The surface this binder covers is partly greasy and partly charged: helices bearing isoleucine, leucine and valine, bordered by loops rich in arginine and lysine. It belongs to a PIN domain-containing protein from the bacterial candidate phyla. The structures and binding effects that follow may be plausible, but all are computed and none is measured.

Target: MKKYFLDVNVLIDYFLDRQTKDSDIKKLLKEIDTSNIYVSGLSAHIIFYVLRVKFNTQMFLDIKSLFDRVNIIPLTGEIVNSAMNIAFKDFEDTLQYFSAVNNCDYILTRDKKDFEKIQKLSPSPLKIVNKYHL

Starting minibinder, 85 residues: SLDGMDPEQLRAVLRYLKSELEKVLERGDLDDDMEALARRGIAIAEAGIANEGDDDESREAILPRAREVSRIANEVLDENDRRQQ

In silico complex, binder last:
């Protein structure tokens, strides 16, 4: 089965847009076995910082529920060193790129062009998609 | 949802949405209508962020701005995704 890494911005949009009509992420989480969904430990840090997440809120419970169901890739020294070696301006996306390259078939993102720039610097079989059908 | 958020959290959401709208504008992939909408969303976000209060009155002022920017961001980001296909 194909393994999907979720860009942290996709996760943040999901947690903020729960009241919107439909999104590809809502469909992904309902239709794909969460054993094939991957995030980074870095993703949790970014989400908590960006959203100023507080314990005992619905936002916290929703984040915890998702992270309990998916695979959390540790941010290893190998991933960090790989990101530093290409010295790309968006370090956060570069860390995500190498987490996905080492563990996944796809990275799901709204920012395909940004990840494509990283991939030009460090080629890989990773497929960069903005829809889970691909 | 935004309903449980305090002013600090609402401002953080606005900073995030502003940043995402700015990134889409920098790419130049939006038509004129979507660019105008993105710029309106950024302006509303800036007004909300500028309210530095932490009381209930401040929350009541910031929350509607966060809701409107979120709605705008959904529309702009969905259109940008369609154009990247």
């Amino acid at each position: 089965m194909k393994k999907y890494f979720l860009d942290v911005n996709v996760l943040i949009d999901y947690f903020l847009d729960r009241q919107t009509k439909d999104s590809d992420i809502k469909k992904l989480l309902k239709e794909i076995d969460t054993s094939n969904i991957y995030v980074s430990g870095l993703s949790a840090h970014i989400i908590f910082y960006v959203l100023r997440v507080k314990f005992n809120t619905q936002m916290f419970l929703d984040i915890k529920s998702l992270f309990d169901r998916v695979n959390i890739i540790p941010l290893t020294g190998e991933i960090v060193n790989s990101a530093m070696n290409i010295a790309f301006k968006d370090f956060e996306d570069t860390l995500q790129y190498f987490s996905a390259v080492n563990n996944c078939d796809y990275i799901l993102t709204r920012d395909k062009k940004d990840f494509e720039k990283i991939q030009k610097l460090s080629p890989s079989p990773l497929k960069i998609v903005n829809k889970y059908h691909l | 949802s935004l309903d449980g958020m305090d002013p600090e959290q609402l401002r953080a959401v606005l900073r995030y949405l502003k940043s995402e709208l700015e990134k889409v504008l920098e790419r130049g992939d939006l038509d004129d209508d979507m660019e105008a909408l993105a710029r309106r969303g950024i302006a509303i976000a800036e007004a909300g962020i500028a309210n530095e209060g932490d009381d209930d009155e401040s929350r009541e002022a910031i929350l509607p701005r966060a809701r409107e920017v979120s709605r705008i961001a959904n529309e702009v980001l969905d259109e940008n995704d369609r154009r990247q296909q």

The binder meets the target mainly through helices 1 and 3. Each trial makes substitutions in the parent, the best design so far, and is compared with it.

Q: What does p.Arg15Glu + p.Lys18Ala do to binding?

A: It is predicted to strengthen binding. Neither helix 1 position has a steady contact beforehand; afterwards Glu15 grazes target Arg52, and binder Glu8 moves its salt bridge from target Arg52 to Lys54. Shedding positive charge may suit this basic surface. Both substitutions enter the parent.

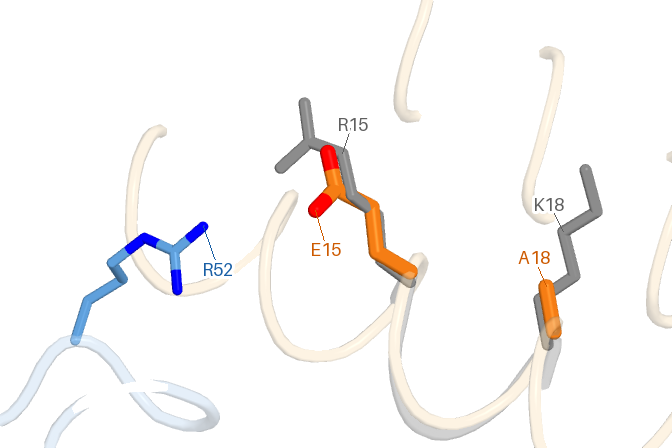
p.Arg15Glu + p.Lys18Ala with target Arg52; in close-ups, old side chains are gray, new ones orange and target residues blue. Only one of the repeated predictions is pictured each time, with dashes for its possible hydrogen bonds; the description keeps to bonds found in a majority of the models.

Q: Does p.Glu15Asp + p.Tyr16Phe favour binding or disfavour it?

A: The prediction strongly disfavours it. In helix 1, Tyr16 packs against target Ile12, Leu16 and Val50 and hydrogen-bonds to Asn9 and Arg110. Phenylalanine keeps much of the packing but lacks the hydroxyl for those bonds, a likely cost. The shorter Asp15 also loses touch with target Arg52.

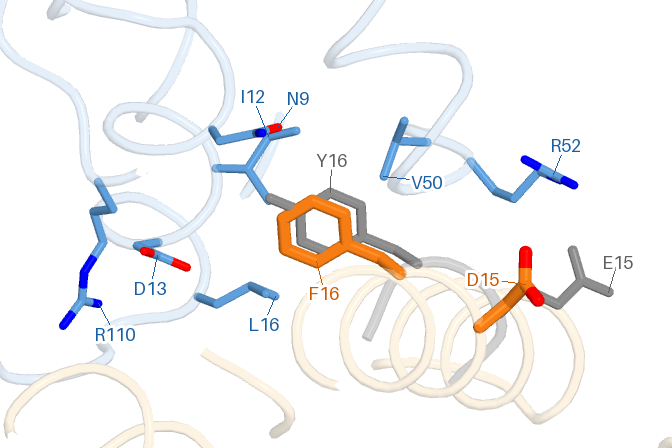
p.Glu15Asp + p.Tyr16Phe with target Asn9, Ile12, Leu16, Val50, Arg52 and Arg110.

Q: Can you predict the outcome of p.Ser1Leu + p.Gln9Ile on complex formation?

A: Complex formation is predicted to be heavily disfavoured. Gln9, in helix 1, hydrogen-bonds to the backbone of target Arg52 and rests against Arg52 and Lys54. Isoleucine has no amide to offer and only brushes Leu51 and Arg52. At the binder's tip, Leu1 loses serine's backbone bond with target Phe15.

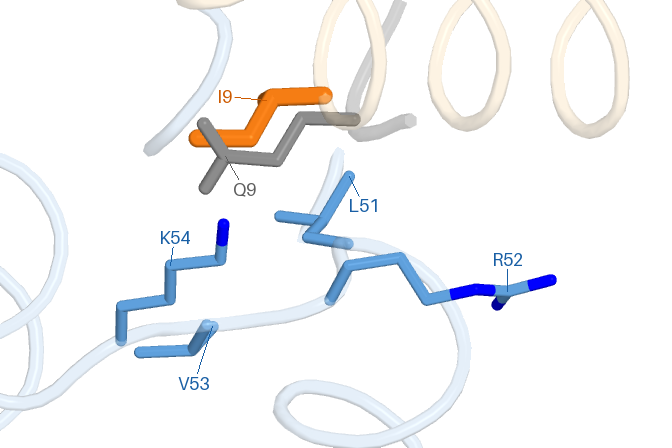
p.Gln9Ile with target Leu51, Arg52, Val53 and Lys54.

Q: What does p.Tyr16Gln + p.Glu20Asp + p.Gln85Leu do to binding?

A: Predicted binding weakens sharply. No reliable pose emerges, so the new contacts are unknown. Losing the Tyr16 ring and shortening Glu20, helix 1's salt bridge to target Arg110, probably matter more than replacing the lightly engaged terminal Gln85.

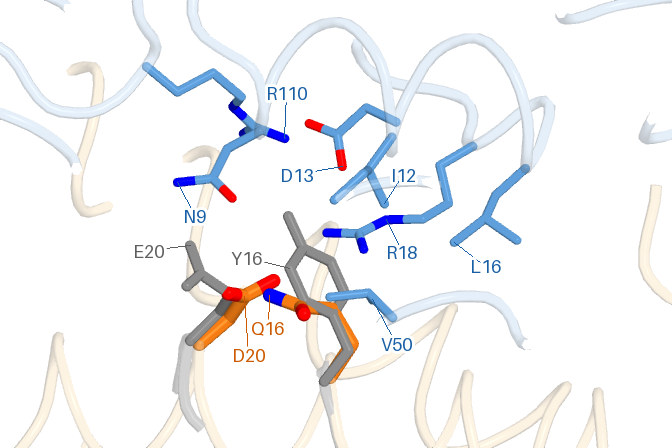
p.Tyr16Gln + p.Glu20Asp with target Asn9, Ile12, Leu16, Val50 and Arg110.

Q: Does p.Glu8Ser + p.Ala73Ile favour binding or disfavour it?

A: It disfavours predicted binding. Ser8, short and uncharged, gives up helix 1's salt bridge to target Lys54. In helix 3, bulky Ile73 merely grazes target Arg18, to which alanine makes a backbone hydrogen bond. Either loss could be responsible.

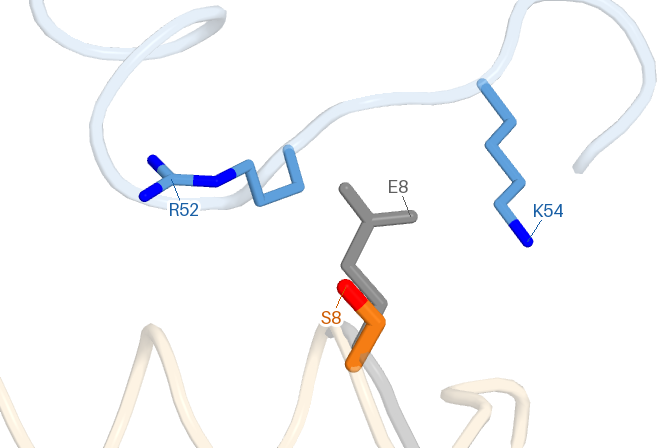
p.Glu8Ser with target Arg52 and Lys54.

Q: What outcome do you predict for p.Ser1Leu + p.Asp78Pro?

A: Complex formation is predicted to suffer greatly. Leu1 trades the backbone bond with target Phe15 for packing against Met59, and position 78 shifts from target Thr20 to Arg110. Proline may distort helix 3, since binder Asp81 and Gln84 lose contacts further along it.

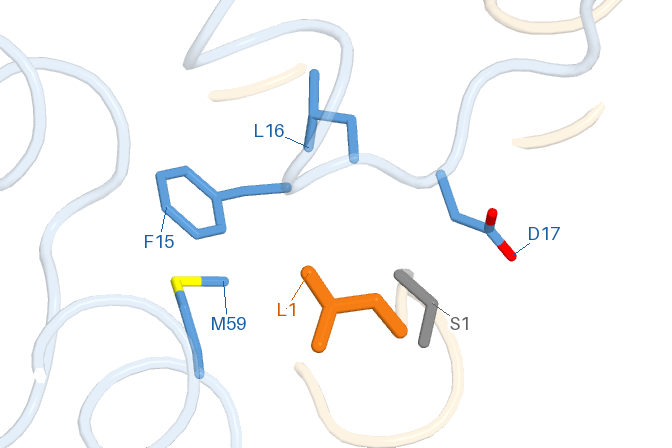
p.Ser1Leu with target Phe15, Leu16, Asp17 and Met59.

Q: What does p.Glu8Asn + p.Tyr16Ile + p.Asn80Glu do to binding?

A: It is expected to weaken binding greatly. Ile16 packs against target Val50 and Leu51 but loses Ile12, Leu16 and tyrosine's hydrogen bonds, suggesting that greasiness alone is insufficient. Neutral Asn8 forfeits the salt bridge to target Lys54, and helix 3's Glu80 loses a light touch on Arg110.

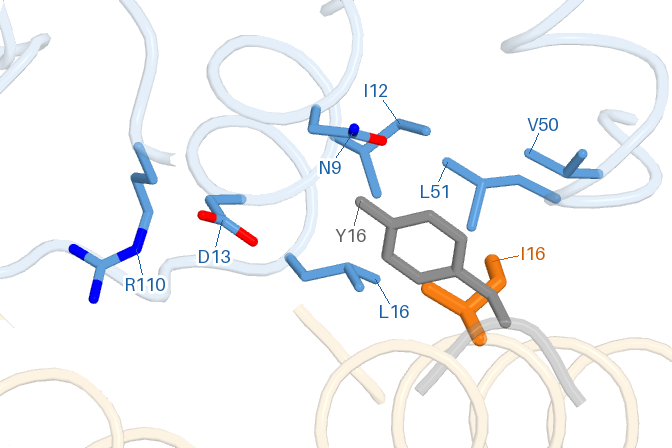
p.Tyr16Ile with target Asn9, Ile12, Leu16, Val50, Leu51 and Arg110.

Q: Does p.Gln9Asn + p.Glu20Tyr favour binding or disfavour it?

A: It strongly disfavours it in the model. The shorter amide at binder position 9 bonds to the backbone of target Leu51 and Arg52 but loses glutamine's packing. Tyr20 cannot form the salt bridge to target Arg110, and binder Tyr16 also lets go of that arginine. New salt bridges from binder Lys23 apparently fail to compensate.

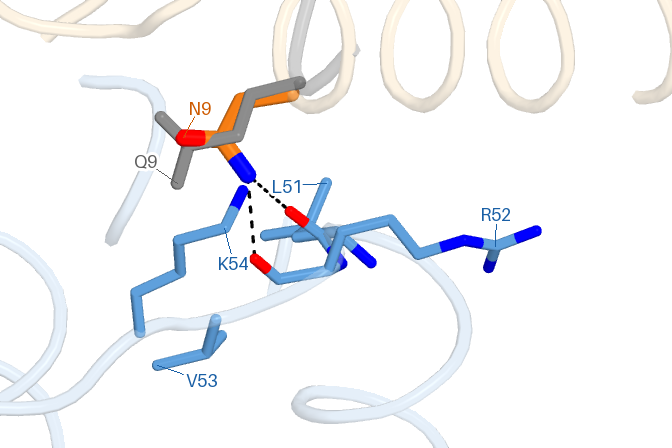
p.Gln9Asn with target Leu51, Arg52, Val53 and Lys54.

Q: How will p.Val13Tyr + p.Tyr16Phe + p.Ser70Trp affect complex formation?

A: It is predicted to be heavily disfavoured. Helix 1's Tyr13 keeps valine's contact with target Leu16 and adds Leu51 and Arg18, while helix 3's Trp70 settles against Arg18. Yet Phe16 again lacks tyrosine's hydrogen bonds, and binder Glu20 loses target Arg110. Extra bulk seems a poor exchange for that polar network.

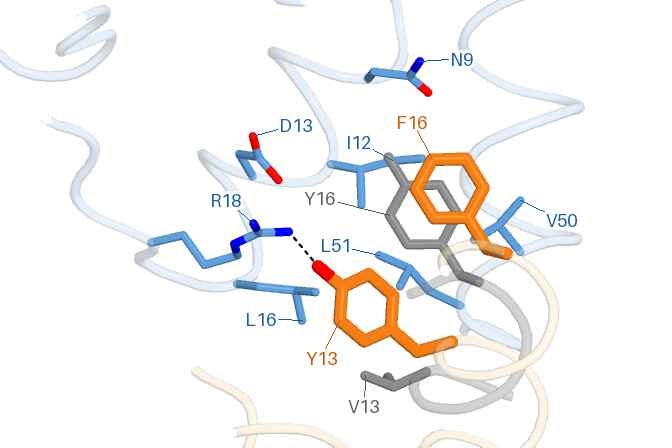
p.Val13Tyr + p.Tyr16Phe with target Asn9, Ile12, Leu16, Arg18, Val50 and Leu51.

Q: What does p.Gln9Asn + p.Tyr16Pro + p.Glu20Asp do to binding?

A: Computed binding weakens severely. The model finds no trustworthy placement. The substitutions shorten the side chains reaching target Arg52 and Arg110 and replace the central ring with proline, which probably disrupts helix 1.

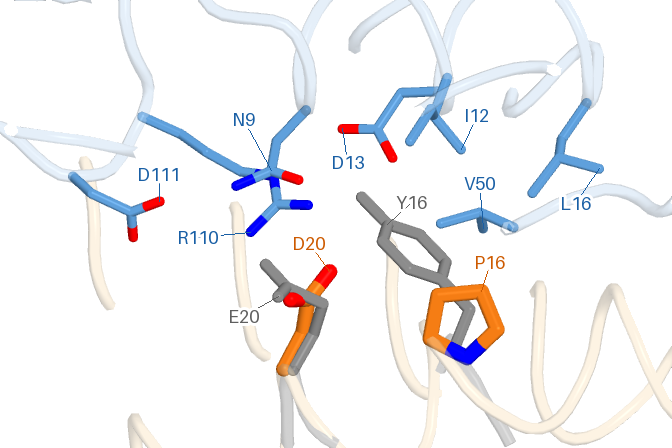
p.Tyr16Pro + p.Glu20Asp, laid onto the parent's pose, with target Asn9, Ile12, Val50 and Arg110.

Q: Does p.Ser19Arg + p.Asn74Ser + p.Asp81Val favour binding or disfavour it?

A: The prediction favours it. Helix 1's position 19 has no steady contact either way. In helix 3, Ser74 keeps the hydrogen bond to target Arg18. Val81 keeps aspartate's packing against target Arg110 and Asn130 and its backbone bond to Asn130, but drops the side-chain bond. These contacts do not explain the gain. All three substitutions enter the parent.

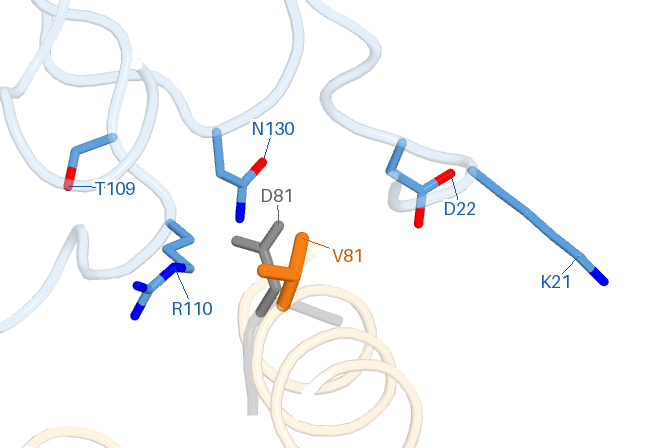
p.Asp81Val with target Lys21, Asp22, Thr109, Arg110 and Asn130.

Q: What do you predict for p.Arg19Lys + p.Asp29Val + p.Ala73Asn?

A: Complex formation is predicted to be strongly disfavoured. Lys19 stays out of contact, and Asn73 gains a hydrogen bond and packing with target Arg18. The visible loss is in the loop after helix 1, where Val29 cannot keep aspartate's salt bridge to target Lys113, making it the likeliest cause.

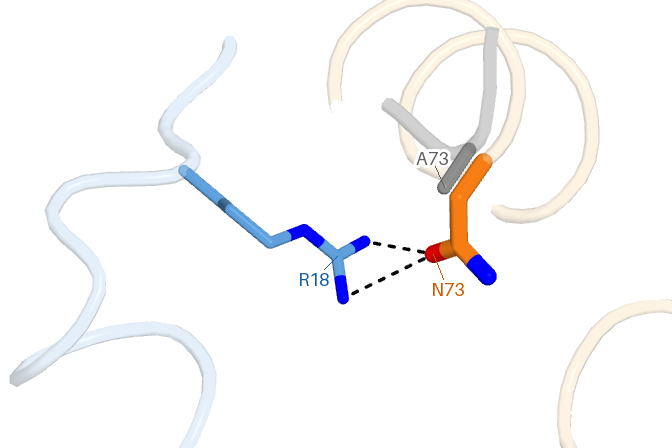
p.Ala73Asn with target Arg18.

Q: What does p.Glu20Ala + p.Arg27Lys do to binding?

A: It is predicted to weaken binding. Ala20 removes a repulsion from target Asp111, but also the salt bridge to Arg110. In helix 1, Arg27 spans target Asp111 and Asp114, whereas lysine holds only Asp111, perhaps because it lacks arginine's broad charged head.

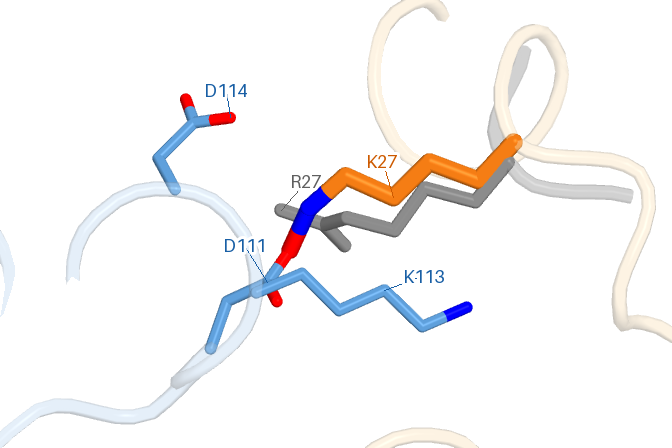
p.Arg27Lys with target Asp111, Lys113 and Asp114.

Q: Does p.Asp33Ser + p.Asn80Tyr favour binding or disfavour it?

A: Neither, the prediction suggests. Position 33, in helix 2, has no steady contact either way. Tyr80 turns a light touch on target Asp111 into packing and a hydrogen bond, while binder Gln84 loses its bond to the target Lys113 backbone. The effects may cancel, and the parent stays.

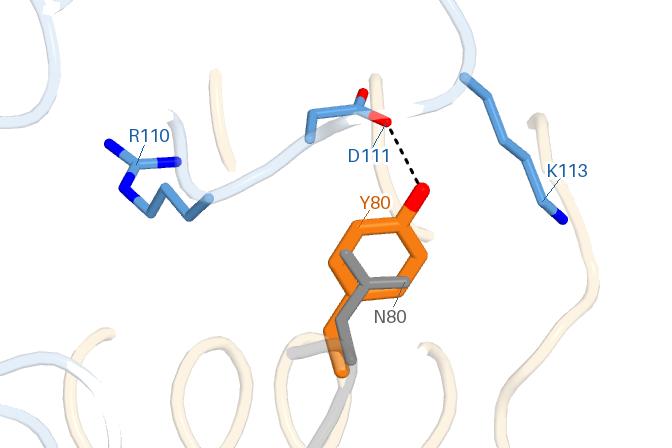
p.Asn80Tyr with target Arg110, Asp111 and Lys113.

Q: Can you predict how p.Gln9Tyr + p.Glu20Phe affects complex formation?

A: It is predicted to be severely disfavoured. No dependable pose remains. Rings replace the amide that bonds to the target Arg52 backbone and the acid that pairs with Arg110, so lost polar contacts and crowding are both plausible causes.

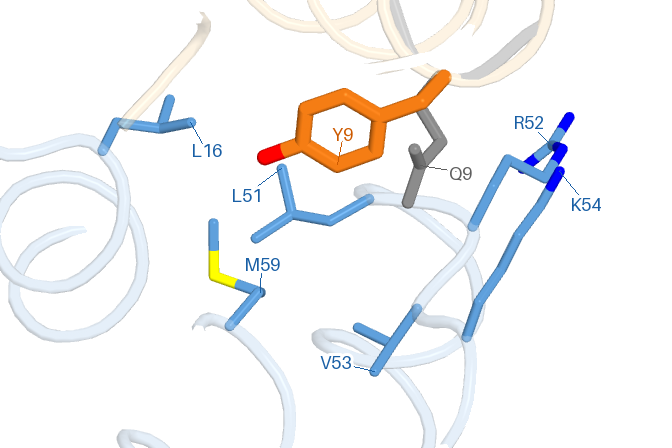
p.Gln9Tyr, laid onto the parent's pose, with target Leu51, Arg52 and Lys54.

Q: What does p.Glu20Lys + p.Asn80Leu do to binding?

A: It weakens modelled binding. Lys20 swaps the salt bridge with target Arg110 for one with Asp13, but lies near positively charged Arg18. Binder Tyr16 and Gln84 also lose their bonds to Arg110, and Leu80 only skims target Asp111. An acid at position 20 may help hold that arginine for its other partners.

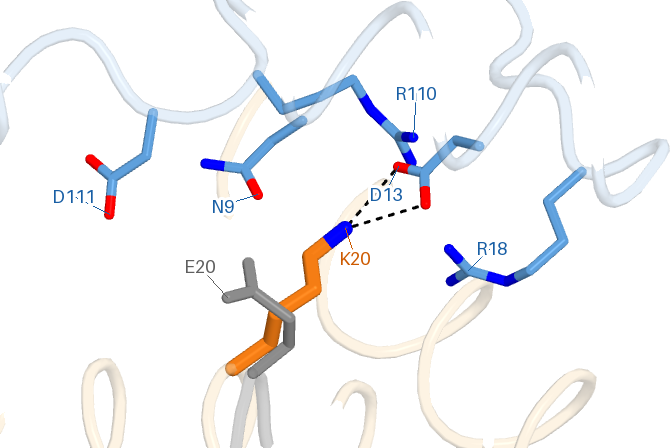
p.Glu20Lys with target Asn9, Asp13, Arg18, Arg110 and Asp111.

Q: Does p.Glu8Asp + p.Glu75Val favour binding or disfavour it?

A: Neither, it seems; predicted binding holds steady. Asp8 forms a salt bridge with target Arg52 instead of Lys54, so either acid appears to serve. Helix 3's position 75 has no steady contact before or after. The parent stays.

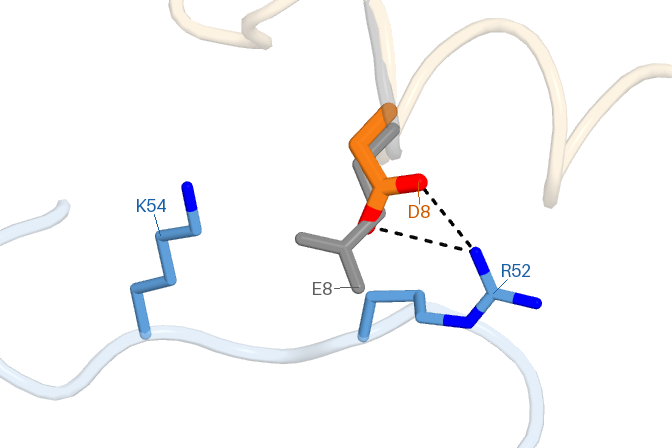
p.Glu8Asp with target Arg52 and Lys54.

The best design carries p.Arg15Glu + p.Lys18Ala + p.Ser19Arg + p.Asn74Ser + p.Asp81Val. It is predicted to bind far better than the start, with a confidently modelled interface.

Final sequence: SLDGMDPEQLRAVLEYLARELEKVLERGDLDDDMEALARRGIAIAEAGIANEGDDDESREAILPRAREVSRIASEVLDENVRRQQ

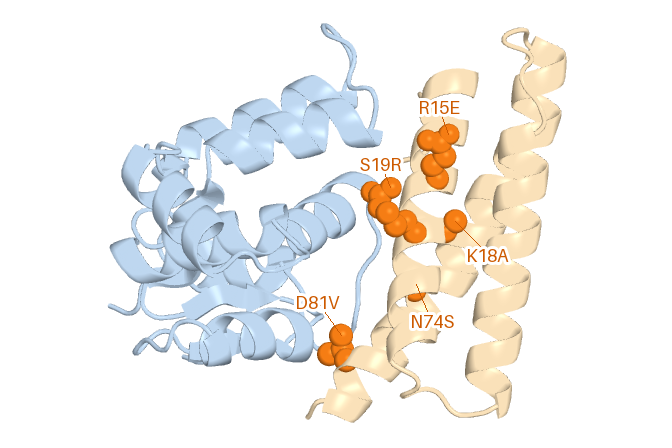
The final complex, target pale blue and binder pale orange, with side chains that differ from the start as orange spheres.

What does this target want? Every trial combines substitutions, so preferences at single positions are inferences. The predictions favour binder Tyr16, its ring against target Ile12 and Val50 and its hydroxyl bonded to Asn9 and Arg110. They favour binder Gln9 for the target Arg52 backbone, and Ser1 for that of Phe15. Charges should be complementary: an acid at binder position 8 for target Lys54 or Arg52, Glu20 for Arg110, Arg27 for Asp111 and Asp114, and Asp29 for Lys113. Along helix 3, the favoured design places small, polar Ser74 by target Arg18, compact Val81 against Arg110 and Asn130, and Gln84 along the backbone of Arg110, Lys112 and Lys113.

The predictions argue against proline in the contacting helices, against shortening Gln9 or Glu20, and against trading the key polar side chains for hydrophobic bulk. Gains come with changes at the margins that leave the central contacts largely intact.